# Binding a SUKH-4 immunity protein: a nonpolar patch among charges

The site on this target, a SUKH-4 immunity protein of a toxin-antitoxin system from the Terrabacteria group, poses a mixed chemical problem. Built mostly from loops, it sets cysteines and aromatic rings beside acidic side chains and arginines. A binder must cover the nonpolar surface while making up for the water it strips from neighboring charges.

Target sequence: MPGAPPTVGPPDGARRLRSRKSQVRSGRGYGTLGRMIVMQPVLETRAPDGFSLWPVAEGASSRFTALSGNLGPAEVGTVLMLIARCNDIDPDPGAGDDRPPRPADPLASFLHGLLTSEDPFVSGGLRVVDGATGVTLLPGCCHGLEDWRGMYAVLDGAVSPFLGHDPDPVVERSGESVRLVVDFEQSDSPVIELPAAELRWLLDGVGRDLSAFLVLAAEWVRLHLPDHAEPVIEALARVLDVPANGGTRQAS

Starting design, a 63-residue minibinder: MLTDEEIERQIRKFGRFFQRGLKEKNFDRAETAMNYMEDFMKEHGRDPKETIDRMKKQLKEAQ

All structures and binding effects here are computed, so however plausible, they remain unmeasured predictions. Each mutant is compared with the template, meaning the best design up to that point. Mutations always refer to the binder.

## Helix 1 and the surface around target R46 and F121

E24L replaces a glutamate that forms a salt bridge with target R46. The result is likely a poorer binder than the template. Leucine finds no stable partner, and binder R20 loses its hydrogen bonds to the backbone of target R85 and D88, bonding to target S123 instead. The acid probably matters both for its own charge pair and for positioning its neighbor.

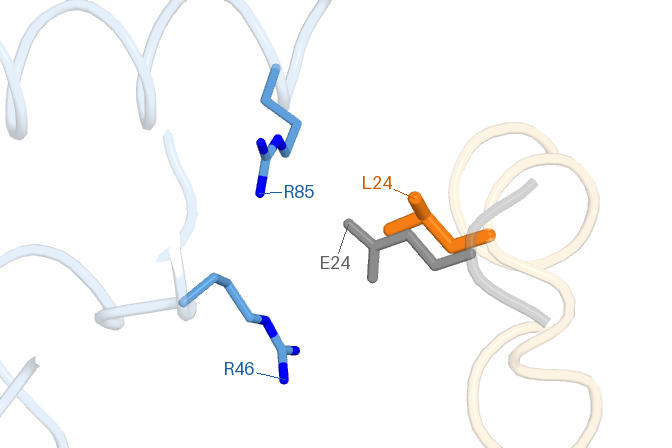
E24L beside target R46 and R85, with the old side chain in gray, the new one in orange and target residues in blue. These views use one predicted model apiece and draw its polar contacts as dashes; the discussion ignores those that don't recur across predictions.

F17Q changes a ring that rests against target F121, S123, C142 and H143. For this mutant, association is predicted to be disfavored relative to the template. Glutamine reaches only F121 and C142, and binder R20 loses its bond to the target D88 backbone. Thinner coverage of this patch may be the cost, at least with the neighboring residues unchanged.

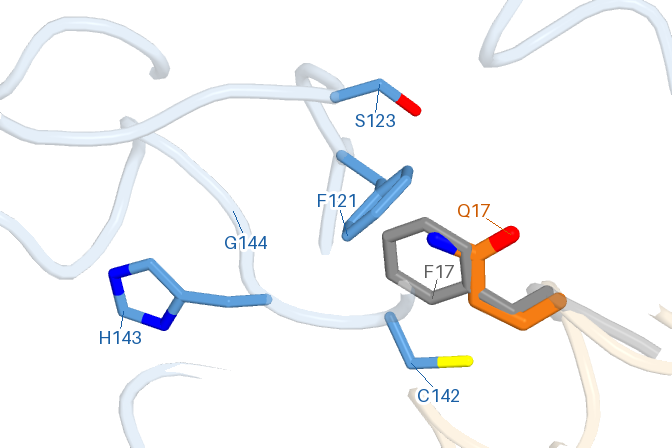
F17Q among target F121, S123, C142 and H143.

R20L removes an arginine that lies against target R85 and C86 and hydrogen-bonds to the backbone of R85 and D88. With this change, binding is expected to increase. Leucine settles against target C86 and F121, while binder E24 adds packing against target R46. A nonpolar side chain plausibly suits this spot better than a positive charge near two target arginines, even at the price of hydrogen bonds. R20L enters the template.

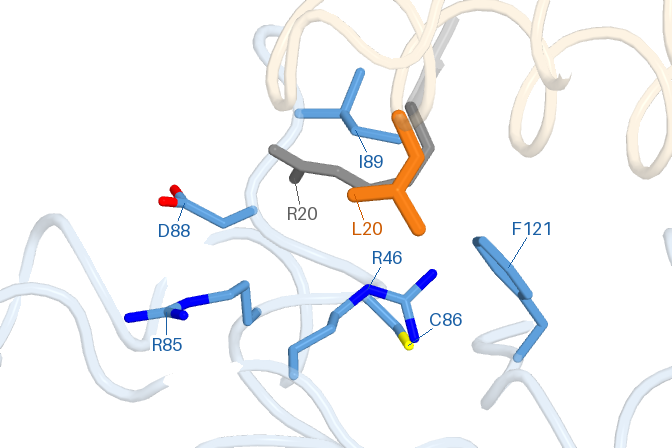
R20L with target R46, R85, C86, D88 and F121.

F14Q/F17S replaces two rings: binder F14, which contacts target C142 and F162, and binder F17, on target F121, S123, C142 and H143. In the prediction, the pair seems neutral for binding, and the template stays. Serine only grazes F121 and C142, but Q14 hydrogen-bonds to the C142 backbone, and binder T32 and Y36 gain contacts with target C141 and F162, respectively. These gains may offset the lost packing, though the two mutations cannot be judged separately.

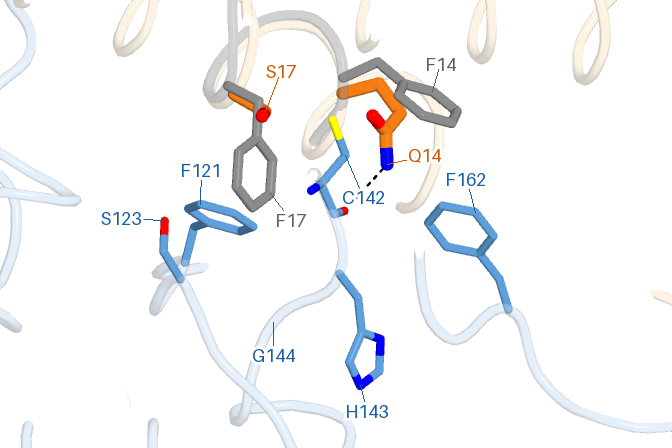
F14Q/F17S with target F121, S123, C142, H143 and F162.

R9Q/F17N alters the same F17 patch along with an arginine that forms salt bridges to target D119 and D147. Recognition of the target is predicted to be poorer. Q9 keeps just a hydrogen bond to D119, and N17 touches target F121 and C142 but misses S123 and H143. Lost charge pairing, reduced packing or both could be responsible.

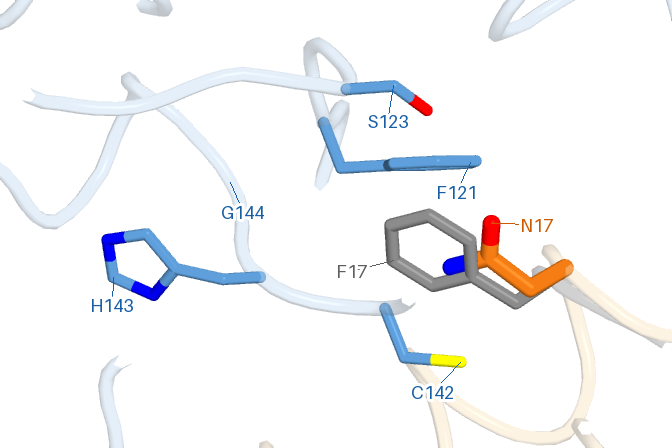
The F17N mutation among target F121, S123, C142 and H143.

## The margins at target I89 and C142

Q19R changes a helix 1 glutamine that leans on target I89. This binder is likely on par with the template. Arginine keeps that contact, reaches target D92 and hydrogen-bonds to the target D90 backbone. Such additions at the rim may barely repay the cost of ordering a long, well-hydrated side chain.

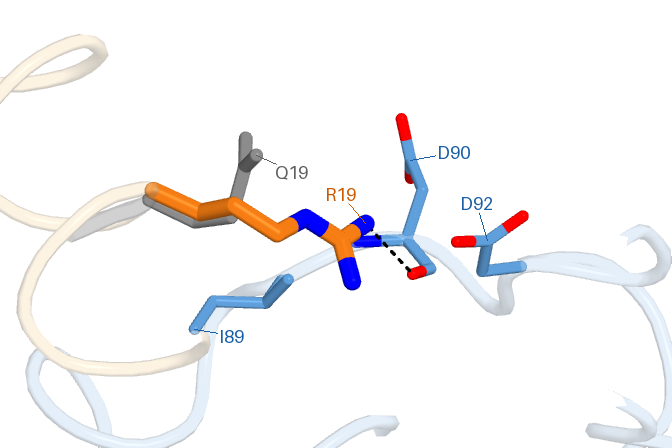
Q19R near target I89, D90 and D92.

Q19M puts a nonpolar chain in place of the same glutamine on target I89. The computed association matches that of the template. Methionine also rests on I89, suggesting that this contact depends little on the chemistry of the side chain's tip. Q19 stays.

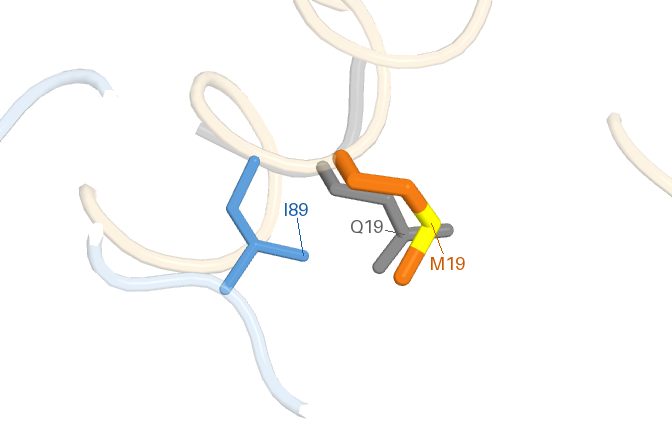
Q19M beside target I89.

A33S adds a hydroxyl to a helix 2 alanine that only brushes target C142. Binding is expected to stay level. Serine makes glancing contact with target C141 and C142, probably too little to matter, and the template keeps alanine.

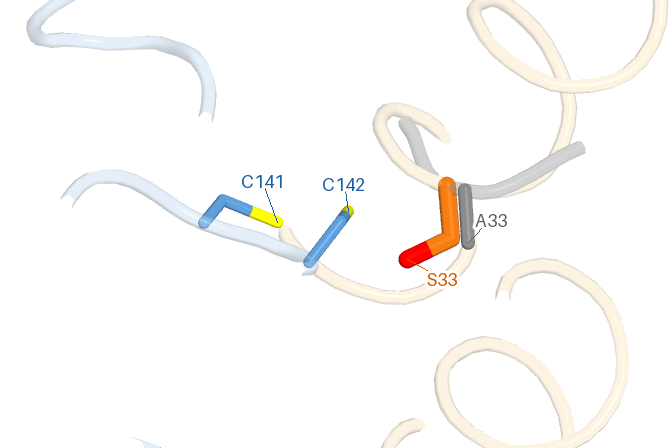
A33S near target C141 and C142.

## Helix 1 from target D119 to R85

R16Q/E24D changes two charged residues. Binder R16 lies on target F121 and hydrogen-bonds to S117 and the D119 backbone, while binder E24 pairs with target R46. Together the mutations seem to help predicted binding, and both are carried forward. The binder shifts on the target: Q16 retains the backbone bond and the F121 contact, and D24 now bridges to both R46 and R85. The additional charge pair is an attractive explanation, but neither mutation is tested alone.

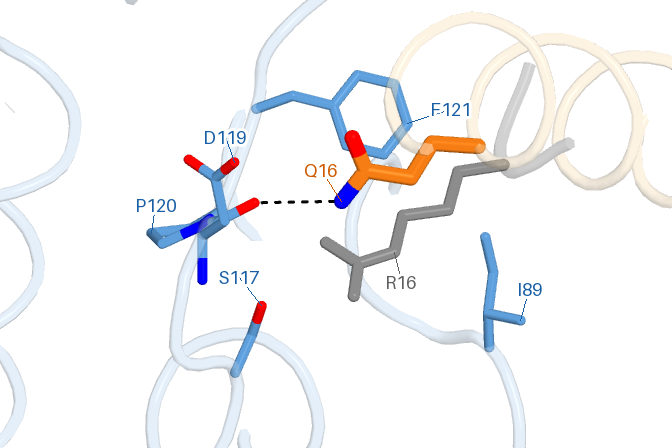
The R16Q mutation with target S117, D119 and F121.

K13S shortens a lysine that forms salt bridges with target D119 and E146 and bonds to the D119 backbone. Modelled recognition remains intact, with no gain, so K13 stays. Serine hardly reaches E146, and binder R9 loses its bridge to D119. Meanwhile binder F17 gains contact with target G144, and binder Y36 bonds to target H165. These may compensate, or the lost salt bridges may be worth little in competition with water.

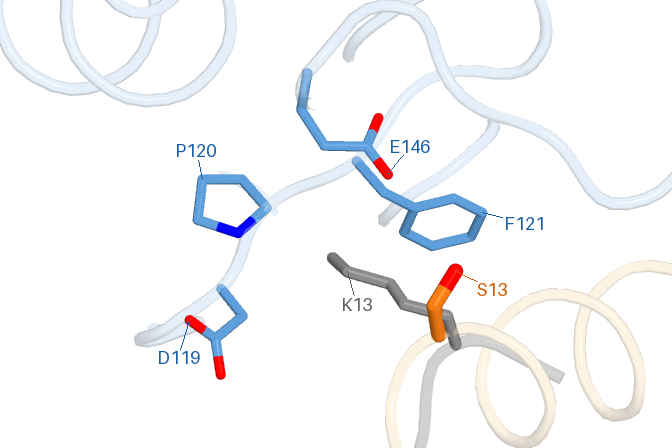
K13S with target D119, P120, F121 and E146.

## Helix 2 against target C141, F162 and H165

Y36L replaces a tyrosine that, in the current template, sits against target H165. This mutant is likely a better binder. Leucine contacts target C142 and F162 as well as H165, so its compact, branched shape appears to fit this surface better than a long phenol ring. Y36L joins the template.

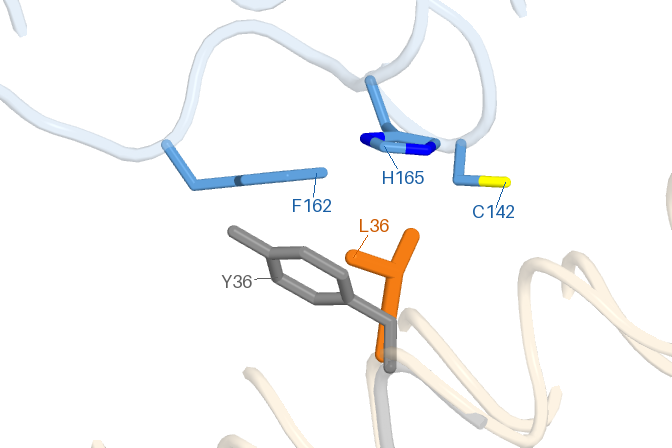
Y36L against target C142, F162 and H165.

Q19T/L36W changes the helix 1 contact with target I89 and the leucine on target C142, F162 and H165. Predicted association is less favorable than for the template. T19 still touches I89, but W36 misses C142 and the binder shifts. Binder K13 trades its bonds with target D119 for a bridge to D147, and binder F14 picks up C142. The bulky indole is the likelier cause, since other changes at position 19 are tolerated, but the pair does not prove it.

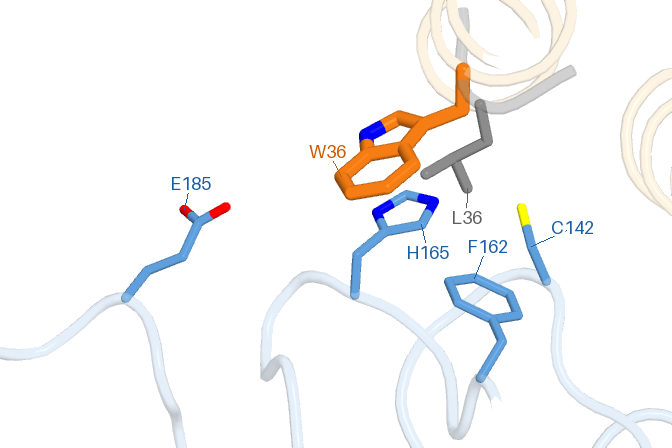
The L36W mutation with target C142, F162, H165 and E185.

R29L removes an arginine that pairs with target E44 and lies along C141, close to the like charge of target R63. Binding is expected to hold steady. The binder repositions, leucine keeps the C141 contact, and binder F14 and T32 gain packing on target C142 and C141, respectively. Added packing and relief from repulsion may balance the lost salt bridge.

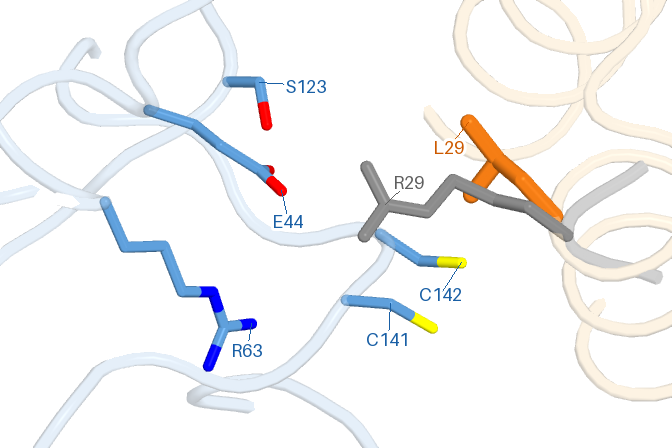
R29L with target E44, R63 and C141.

R29K exchanges that same arginine, with its contacts to target E44 and C141, for another base. This seems neutral for computed binding. Lysine preserves both contacts without the close approach to target R63, and binder T32 also meets C141. All three residues tried here touch C141, which may count for more than their charge. The template retains R29.

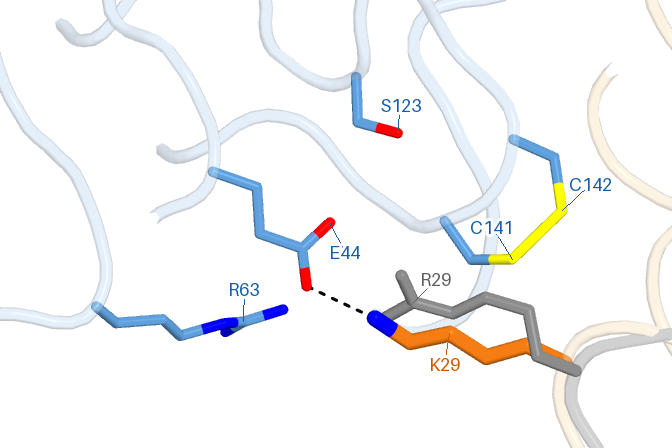
R29K with target E44, R63 and C141.

## Helix 1 and the acidic loops

Q16I replaces the glutamine that lies on target F121 and hydrogen-bonds to the D119 backbone. Recognition is modelled as poorer. Isoleucine keeps the F121 contact but cannot make the bond, and binder K13 also lets go of D119, pairing with target D147. Since arginine and glutamine both supply the backbone bond, position 16 probably needs a donor to help hold this loop.

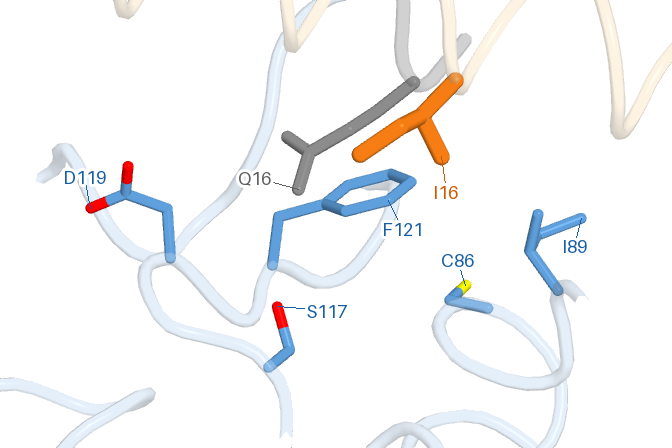
Q16I with target I89, S117, D119 and F121.

Q10R changes a glutamine that only skims target F162. The mutant likely binds about as well as the template and is not retained. R10 forms a salt bridge with target D147, and binder K23 gains contact with target R85. Binder R9 already pairs with D147, so a second base may add little.

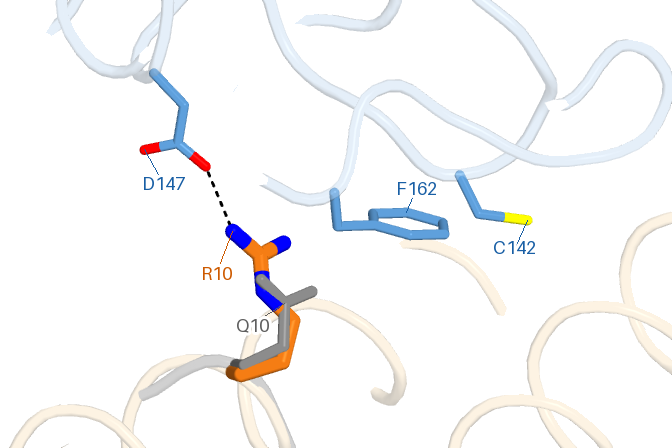
Q10R near target C142, D147 and F162.

K13N/L20D replaces the lysine that bridges target D119 and E146 and the leucine on target C86 and F121. Association is predicted to be disfavored. N13 hydrogen-bonds to E146, and binder R9 loses its bridge to D119. D20 pairs with target R46 but gives up the nonpolar contacts. Because K13S is tolerated, suspicion falls on placing a carboxylate at position 20, although that change is not isolated.

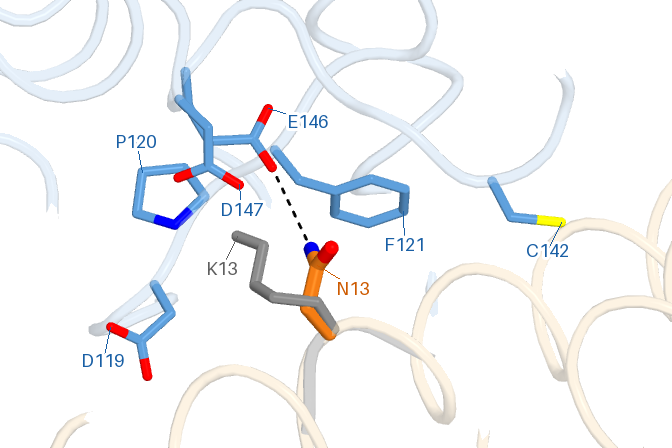
The K13N mutation with target D119, E146 and D147.

## The interface as a whole

The best design carries R16Q/R20L/E24D/Y36L. It is predicted to bind far better than the starting design, and its interface is modelled with confidence.

Final sequence: MLTDEEIERQIRKFGQFFQLGLKDKNFDRAETAMNLMEDFMKEHGRDPKETIDRMKKQLKEAQ

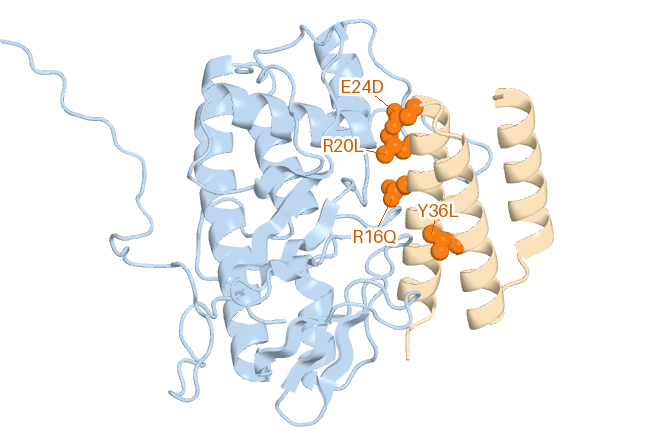
The final complex, with the target in pale blue, the binder in pale orange and side chains that differ from the start as orange spheres.

The predictions favor medium-sized nonpolar side chains at two binder positions: leucine at 20, on target C86 and F121, and leucine at 36, on target C142, F162 and H165. Between these patches, binder F17 covers target F121, S123, C142 and H143. It is best kept, although its replacement by serine is tolerated alongside F14Q.

Around this core, the favored polar groups are a hydrogen-bond donor at binder position 16 for the target D119 backbone and an acid at 24 for target R46, with aspartate also reaching R85. Binder R9, R12 and K13 face the acidic loops, but K13 appears dispensable, and an extra base at 10 brings no predicted gain. Positions 19, 29 and 33 accept the single mutations tried.

The predictions argue against nonpolar replacements at 16 and 24 and against an amide at 17. With less certainty, because the evidence comes from double mutants, they also discourage an acid at 20, a very large ring at 36 and removal of the charge at 9.